# Reading an Interface Around a Tryptophan: A Nanobody Against a Ribonuclease P Protein

A tryptophan side chain is large, flat and mostly greasy, and one sits in a strand at the centre of the site studied here. The target was the ribonuclease P protein component from Bacteroidales, which in bacteria helps an RNA enzyme trim precursor tRNAs. The binder was a nanobody of 124 residues. No laboratory measurement was made: poses and outcomes alike were computed, with a model's interface score standing in for binding.

Target sequence: MLENVGSNTFTKAERLCGKMAISNLMDKGRWGAASHLKYCYLPSGAEKTRILVSVPKRYFKRAVRRNLIKRRIREVYRKNKSLLGDGIYDIMFIYSSPCVMPYTNVEEDIVYILTKIAAR

Starting binder sequence: QVQLQESGGGLVQAGGSLRLSCAASGRTDDILAMGWFRQAPGKEREFVAAIILDEGRTYDADSVKGRFAISRDNAKNTVYLQMNSLKPEDTAVYYCAAISLDSTGSVNTPYRYWGQGTQVTVSS

The predicted pose of the binder on its target:
């Protein structure tokens, strides 16, 4: 129990929240698309890759559903982040489907995206 | 195709305020984000602020933090830049720009669409 800082499942260090980093991403970020996700990234000087997940309110009015989608994307990312190799990045994922996708479709998209980022 | 039209620029005294508008037309359903950039004579273009339209999240440069605010209307086709406490250093041409979704996945020019610019001049 004590070893699990589990109540703090999303810290500032894991969140892309620094205003300089976000401003750089919005200004100079490299954009791409998978089947159901869009993404934007830049190489980063941080210790770890940081991610931001955006889910449009236009398609999902209820926060519970938006948070489910964000949690799923973060989980899939954590399981697959080794695909980035030694690279450190700031990454924004933008959910681009009007429907809640099955886990396997999210996984396919994240694997594709991480592979594309690592390949440059 | 997206077209962007800025308005609201002009001459203002230091400490004053202006509100810039950017209206988007054309295939606006594909717009992911809109932002403002500025360029003073002899200087590089500088990021000012942006908004991710569907999320409503906004981001601004340190140089304008607390003084400028980007917002959008209910129709999501127009964004505004409220500029307060203006300084002579804010004098520049202000450009609206948009990031649109691209079916081919091109990543080299995320801001594909640009307005013609509107001049803002802050006199001391």
């Amino acid at each position: 129990m004590l070893e699990n800082v589990g109540s703090n499942t999303f810290t500032k260090a894991e969140r892309l929240c620094g205003k300089m980093a976000i401003s750089n991403l919005m200004d100079k970020g490299r954009w791409g698309a998978a089947s159901h996700l869009k993404y934007c990234y830049l190489p980063s000087g941080a210790e770890k890759t940081r991610i931001l997940v955006s889910v449009p309110k236009r398609y999902f009015k209820r926060a519970v559903r938006r948070n489910l989608i964000k949690r799923r994307i973060r989980e899939v990312y954590r399981k697959n982040k080794s695909l980035l190799g030694d690279g450190i990045y700031d990454i924004m994922f933008i959910y681009s489907s009007p429907c809640v996708m099955p886990y396997t479709n999210v996984e396919e998209d994240i694997v594709y995206i991480l592979t594309k980022i690592a390949a440059r | 195709q997206v077209q962007l039209q800025e308005s609201g620029g002009g001459l203002v005294q230091a400490g004053g305020s202006l509100r810039l508008s950017c209206a988007a037309s054309g295939r606006t359903d594909d717009i992911l984000a809109m932002g403002w950039f500025r360029q003073a004579p002899g200087k590089e273009r500088e990021f000012v602020a942006a908004i991710i339209l569907d999320e409503g999240r906004t981001y601004d440069a340190d140089s304008v933090k607390g003084r400028f605010a980007i917002s959008r209307d209910n129709a999501k086709n127009t964004v505004y830049l409220q500029m307060n406490s203006l300084k002579p250093e804010d004098t520049a041409v202000y450009y609206c720009a948009a990031i649109s979704l691209d079916s081919t996945g091109s990543v080299n020019t995320p801001y594909r669409y640009w307005g013609q610019g509107t001049q803002v001049t802050v006199s001391s």

Residues were counted sequentially along each chain, not by an antibody numbering scheme. The tryptophan is target Trp31. In the starting pose, binder Leu32 (CDR1) and Ile99, Val107 and Pro110 (CDR3) packed on it. Binder Phe47, Ala50, Ile52, Tyr59 and Tyr111 lay against target Met26, on a neighbouring helix, while binder Glu55 hydrogen-bonded to target Ser54. Two spots looked less comfortable: binder Arg57 sat near target Lys70, and binder Lys65 near target Lys19, positive beside positive.

Each variant below was built from the reference, meaning the best design so far, and compared with it. A mutation was carried forward only if its variant became the new reference.

## 1. Gly105Arg

This CDR3 mutation gave a variant expected to be a stronger binder, and it became the reference. Gly105 had made only marginal contact with target Gly32 and Ala33. Arg105 formed a salt bridge with target Glu108 and packed on target Tyr112. The pose moved, and binder Glu55 lost its packing on target Ser54. The likely gain was charge pairing: a positive side chain now met a target acid where there had been no side chain at all.

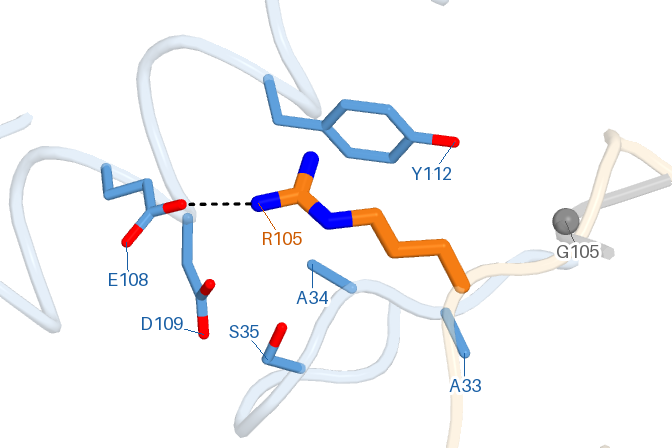
Close-up of Gly105Arg, with the old side chain gray, the new one orange and target residues, including Glu108 and Tyr112, blue. Here and below, any dashes link polar atoms that lie close in one sampled model; only those that persist from model to model count as bonds in the text.

## 2. Thr109Gly

With Thr109 in CDR3 changed to glycine, the variant was far inferior by the score, so the reference stood. Thr109 had joined its backbone to that of target Trp31 by a hydrogen bond. For Gly109 the model offered no pose it could trust. Glycine also has a backbone, so the lost side chain does not by itself explain the size of the drop.

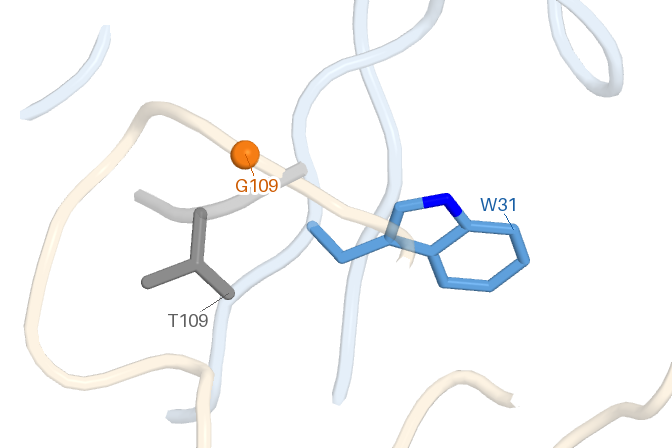
Close-up of Thr109Gly beside target Trp31.

## 3. Tyr59Arg

The variant carrying this CDR2 mutation is expected to be a much weaker binder, and the reference was kept. Tyr59 had packed on target Ile22 and Met26, two nonpolar helix residues. Arg59 came without a reliable pose. A plausible reason is that it brought a positive charge to a greasy surface that offered it no partner.

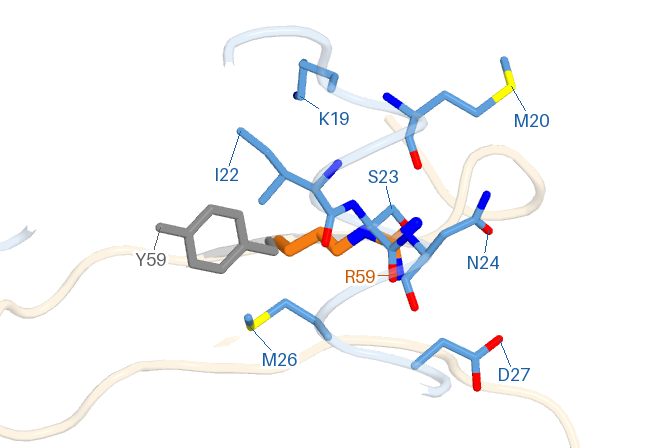
Close-up of Tyr59Arg near target Ile22, Ser23 and Met26.

## 4. Tyr59Arg + Arg105Glu

Together, these mutations made a variant far inferior to the reference, which did not change. Tyr59 again gave up its place on target Ile22 and Met26, and Arg105 its salt bridge with target Glu108. Neither new residue was placed with confidence. Glu105 would probably have set an acid against an acid, but Tyr59Arg had already failed alone, so the pair cannot show how much Arg105Glu added.

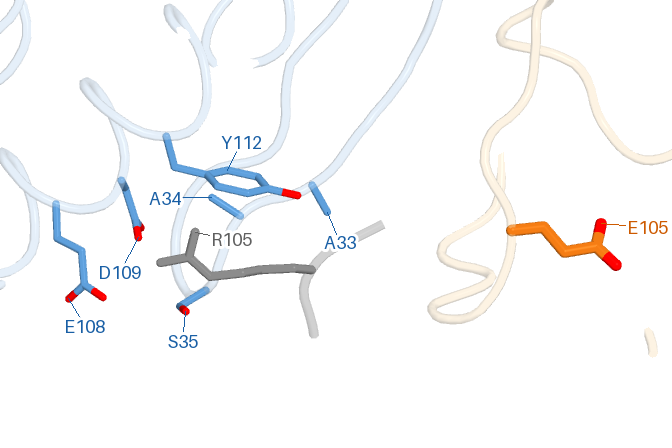
Close-up of Arg105Glu near target Glu108 and Tyr112.

## 5. Ile99Asn + Tyr111Leu

This CDR3 pair gave a weaker predicted binder, and neither mutation was retained. Asn99 still packed on target Trp31, as Ile99 had. Tyr111 had hydrogen-bonded to the backbone of target Met26, whereas Leu111 only grazed target Trp31. New contacts gathered around target Asp27, including a salt bridge from binder Arg45, yet they did not compensate. Leucine has no polar side-chain group to replace the tyrosine's hydrogen bond, which may be part of the cost.

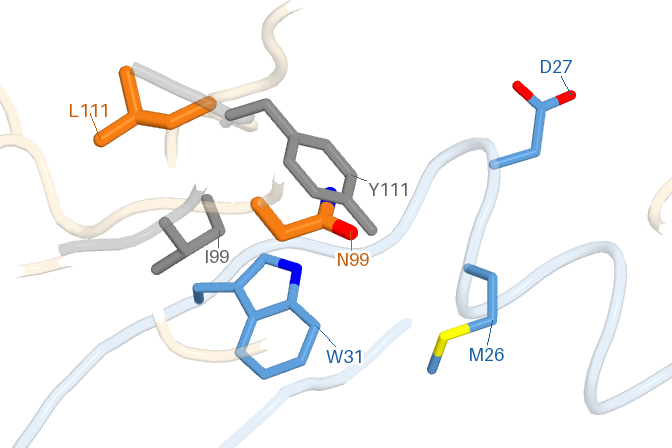
Close-up of Ile99Asn and Tyr111Leu near target Met26, Asp27 and Trp31.

## 6. Glu55Asp + Asn108Glu

By the score this variant was much inferior, and the reference remained in place. In the reference, Glu55 of CDR2 hydrogen-bonded to target Ser54, and Asn108 of CDR3 to target Tyr41. The model settled on no dependable position for either replacement. Aspartate keeps the charge of glutamate but is shorter, so it may not have reached Ser54. The pair alone could not say which mutation did the damage.

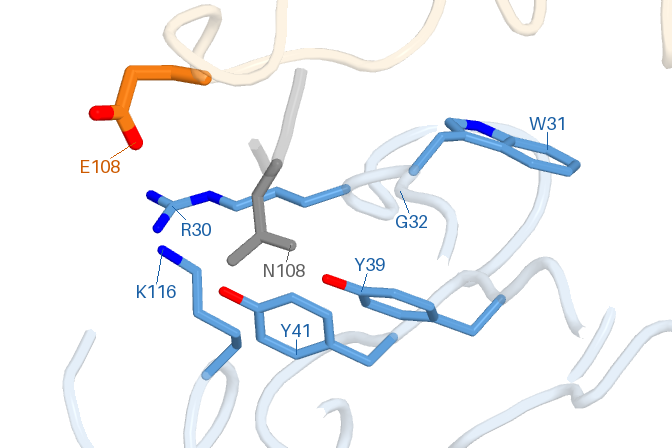
Close-up of Asn108Glu near target Trp31, Tyr39, Tyr41 and Lys116.

## 7. Leu101Ile + Ser106Thr

Two conservative CDR3 mutations produced a variant expected to bind far more weakly, so both were dropped. Leu101 had packed on target Trp31, Gly32 and Lys38, and Ser106 had shared a backbone-to-backbone hydrogen bond with target Ala33. No trustworthy pose came back for the new residues. Both swaps kept the general character of the side chain, and the contacts do not reveal which one mattered, or why.

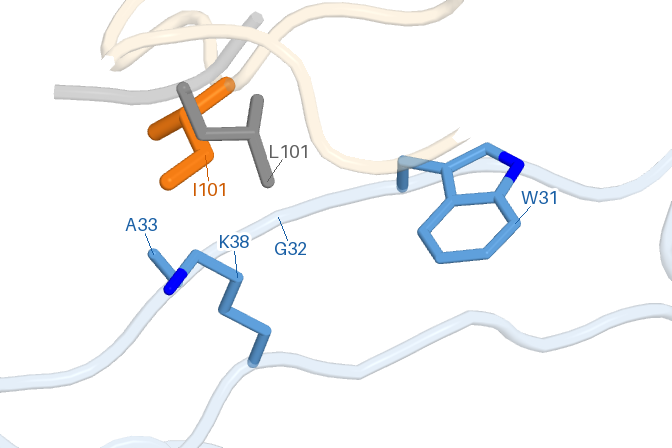
Close-up of Leu101Ile near target Trp31, Gly32, Ala33 and Lys38.

## 8. Thr104Val + Thr109Asp

Here too the variant was far inferior to the reference, which carried on unchanged. Thr104 had made only slight contact with target Ala33 and Ala34, while Thr109 held its backbone hydrogen bond to target Trp31. Neither Val104 nor Asp109 was confidently placed. Asp109 brought a negative charge next to a largely nonpolar tryptophan, which may have hurt, though Thr104Val cannot be ruled out as a contributor.

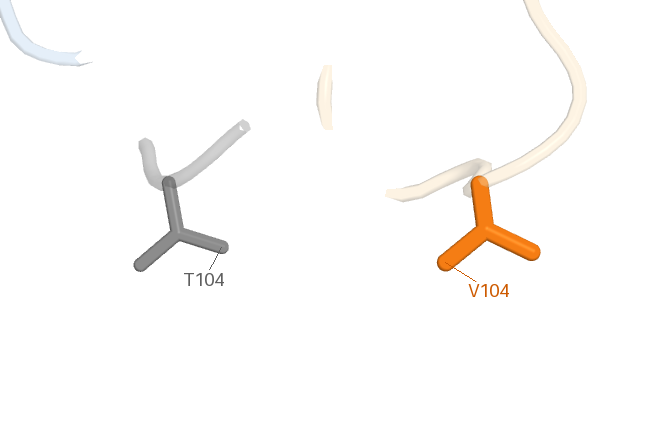
Close-up of Thr104Val, with no target residue close enough to be drawn.

## 9. Asp30Ser + Asn108Glu

This variant was superior by the score, and both mutations entered the reference. Position 30, in CDR1, had no steady target contact before or after. At position 108, Asn had hydrogen-bonded to target Tyr41; Glu108 hydrogen-bonded to both Tyr39 and Tyr41 of the target and packed on both. A longer, charged side chain probably suited the two tyrosine hydroxyls, though Asp30Ser may have contributed. The result also recasts variant 6: Asn108Glu was tolerated here, so suspicion there shifts toward Glu55Asp.

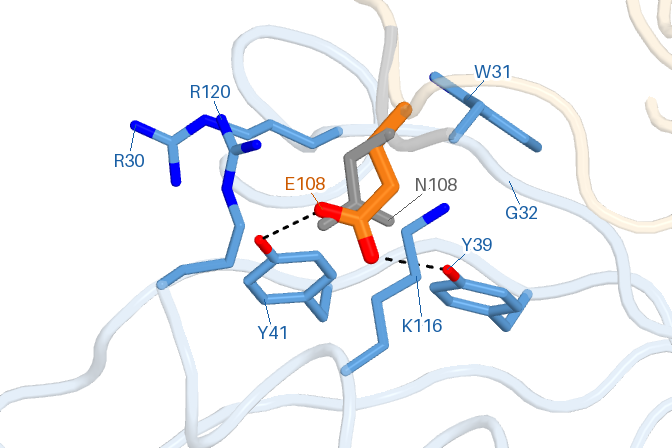
Close-up of Asn108Glu near target Tyr39, Tyr41, Lys116 and Arg120.

## 10. Ile99Leu + Glu108Thr

The variant with these mutations is expected to be a much weaker binder; the reference was unaltered. Leu99 kept the packing on target Trp31. Glu108, however, had held target Tyr39 and Tyr41, and Thr108 merely brushed target Trp31. Binder Ala50 and Asp60 gained contacts with target Met26 and Ser23, while Ile52 and Tyr59 lost theirs with target Trp31 and Met92. Threonine is short and uncharged, a likely reason the tyrosines were let go.

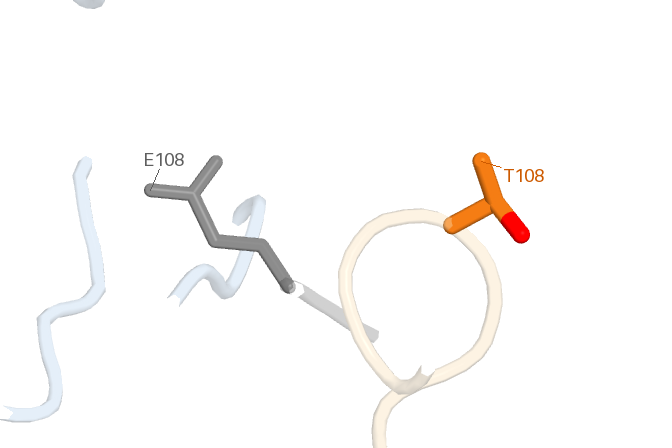
Close-up of Glu108Thr, with no target residue close enough to be drawn.

## 11. Tyr111His

Changing Tyr111 to histidine left the variant far behind the reference, and the tyrosine stayed. Its hydrogen bond to the backbone of target Met26 disappeared, and His111 found no steady target contact. The pose shifted: binder Phe47 came away from target Met26 and Asp27, and Ile52 from target Trp31. A new salt bridge between binder Asp62 and target Lys19 did not make up the difference. Histidine is smaller and more polar than tyrosine, which may have suited this spot poorly.

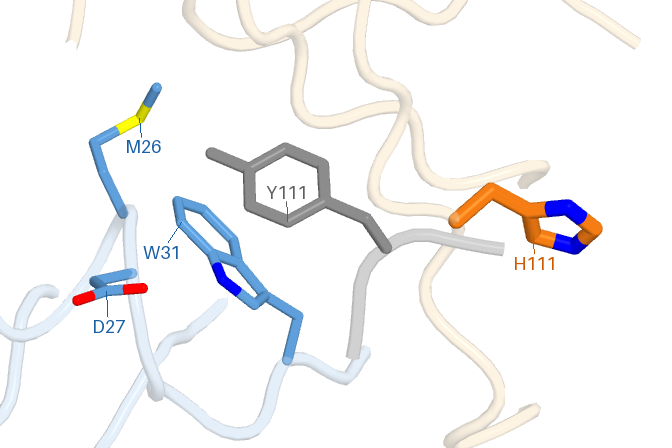
Close-up of Tyr111His near target Met26, Asp27 and Trp31.

## 12. Ala33Ile + Ser106Glu

This pair from CDR1 and CDR3 was inferior by the score, and the reference held. Binder Ile33 packed on target Trp31 just as binder Ala33 had. Ser106 had lightly touched target Ala33; Glu106 lightly touched target Trp31, Gly32, Ala33 and Tyr112. Nothing in these contacts accounts for the loss, and the two mutations cannot be separated.

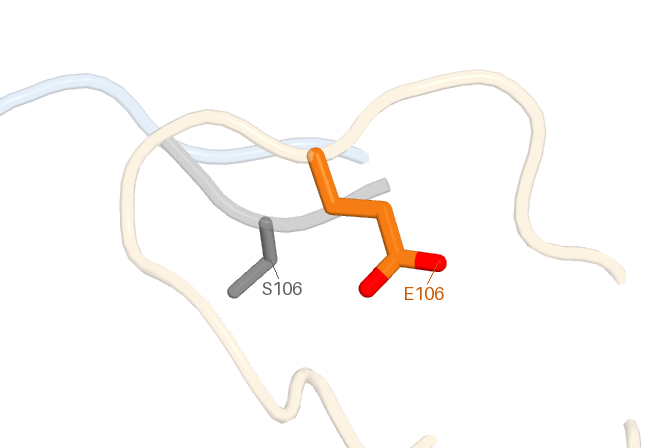
Close-up of Ser106Glu, with no target residue close enough to be drawn.

## 13. Ile99Leu + Arg105Gln

The outcome was a weaker predicted binder, so Ile99 and Arg105 were kept. Leu99 again packed on target Trp31. In the current reference Arg105 had only light contact with target Lys116, and Gln105 had similarly light contact with target Gly32, Ala33 and Tyr112. Binder Tyr111 gained packing on target Met26, while Ile52 left target Trp31. Glutamine lacks arginine's charge, which may matter near target Glu108, but the contacts do not settle the question.

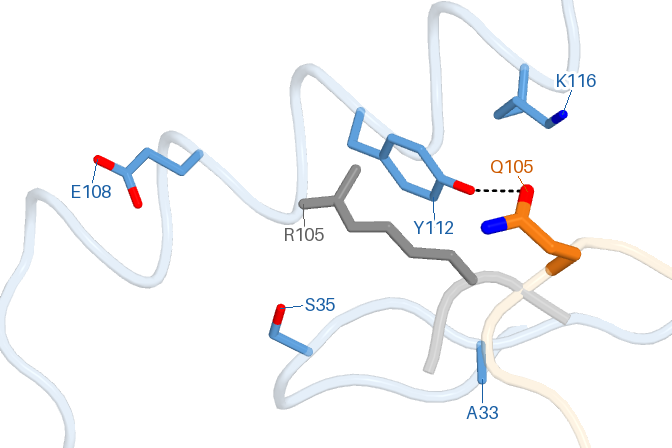
Close-up of Arg105Gln near target Glu108, Tyr112 and Lys116.

## 14. Ile31Leu + Val107Asn

Expected to be a stronger binder, this variant became the new reference with both mutations. Position 31, in CDR1, had no steady target contact in either form. Val107 had only skimmed target Trp31, whereas Asn107 hydrogen-bonded to target Lys116. Binder Ala50, Glu55 and Arg105 also gained packing, on target Met26, Val55 and Ala34. Asparagine's polar side chain can hydrogen-bond where valine's cannot, a likely part of the gain, though Ile31Leu was not tested apart.

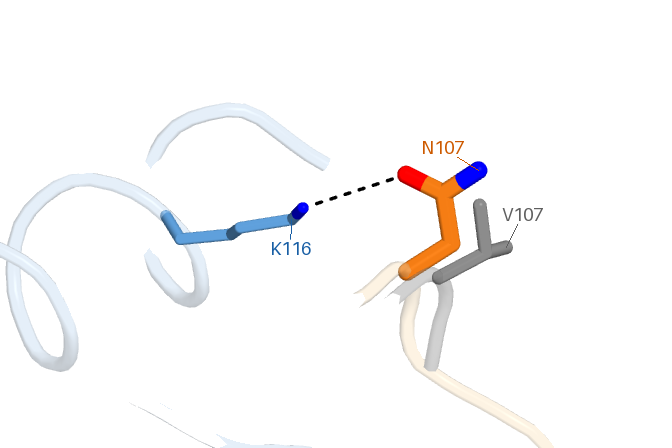
Close-up of Val107Asn near target Lys116.

## 15. Glu108Trp

Placing tryptophan at position 108 gave a variant much inferior to the reference, so Glu108 stayed. The glutamate had hydrogen-bonded through its side chain to target Tyr39 and Tyr41, packed on both and on target Lys116, and made a backbone hydrogen bond to target Arg30. Trp108 had no convincing pose. It is bulky and uncharged, so it probably could not stand in for an acid among tyrosines and a lysine.

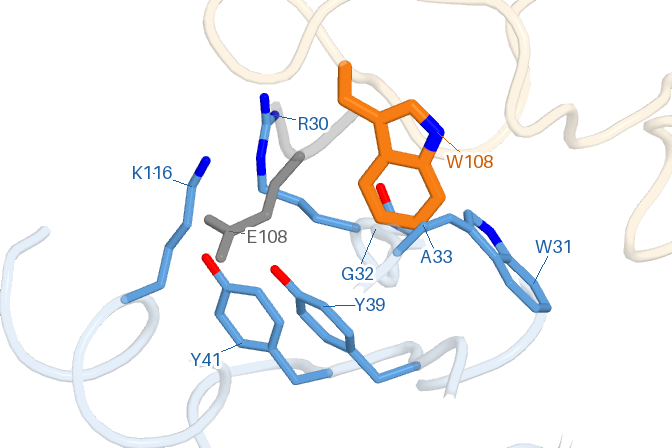
Close-up of Glu108Trp near target Arg30, Tyr39, Tyr41 and Lys116.

## 16. Leu32Tyr

For this CDR1 mutation the score pointed to a far weaker binder, and Leu32 was retained. Leu32 had packed on target Trp31, Lys38 and Ile94. Tyr32 kept only Ile94 of these, adding target Pro56 and a hydrogen bond to target Ser54. The pose shifted, and binder Ala33, Phe37 and Phe47 lost packing on target Trp31, Asp27 and Ser23. New bonds to target Lys57 and Arg58 did not offset this, perhaps because the larger, more polar tyrosine fitted the greasy spot less well.

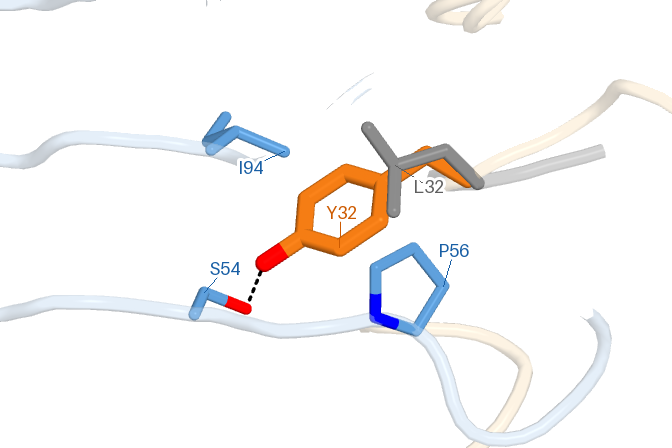
Close-up of Leu32Tyr near target Ser54, Pro56 and Ile94.

## The best design

The best design was variant 14, the start plus Gly105Arg, Asp30Ser, Asn108Glu, Ile31Leu and Val107Asn. It is predicted to bind far more strongly than the starting nanobody, and its modelled interface was confident.

Final binder sequence: QVQLQESGGGLVQAGGSLRLSCAASGRTDSLLAMGWFRQAPGKEREFVAAIILDEGRTYDADSVKGRFAISRDNAKNTVYLQMNSLKPEDTAVYYCAAISLDSTRSNETPYRYWGQGTQVTVSS

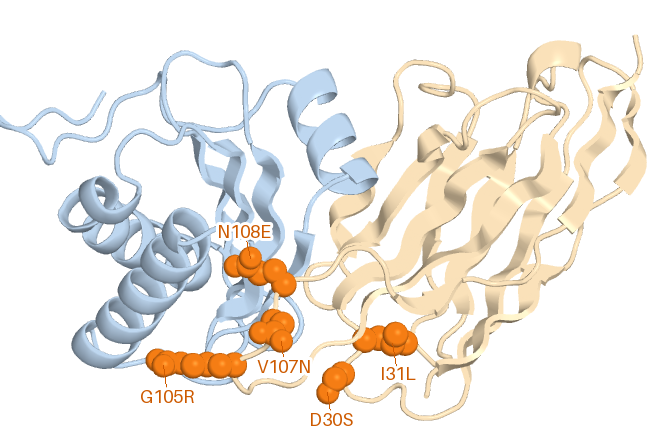
The whole final complex, target pale blue and binder pale orange, with the side chains that differ from the start as orange spheres.

## What this target wants from a binder

The predictions favored a greasy core around target Trp31, with binder Leu32, Ala33, Ile52, Ile99 and Leu101 packed on it. Leu32 had the clearest support, since tyrosine there failed alone. Leucine at 99 kept the tryptophan contact but appeared only in losing pairs, so its own effect is unknown.

Against the target helix bearing Ile22 and Met26, they favored aromatic side chains: Tyr59, where arginine failed alone, and Tyr111, where histidine failed alone and leucine failed in a pair.

Around the core, polar and charged side chains did best when matched to a partner. Position 108 favored glutamate, facing target Tyr39, Tyr41 and Lys116; tryptophan failed there alone and threonine in a pair. Position 105 favored arginine over glycine, near target Glu108. Asn107, facing target Lys116, looked helpful, but it arrived with Ile31Leu.

The predictions also advised caution where CDR3 runs along the target strand. Thr109 tolerated neither glycine nor, in a pair, aspartate, and changes at 101 and 106 appeared only in losing pairs. Glu55 seemed worth keeping for target Ser54, though its shortening was never tested alone. Above all, they counselled against placing unpartnered charge on the greasy helix, or trading the packing on Trp31 for new hydrogen bonds elsewhere.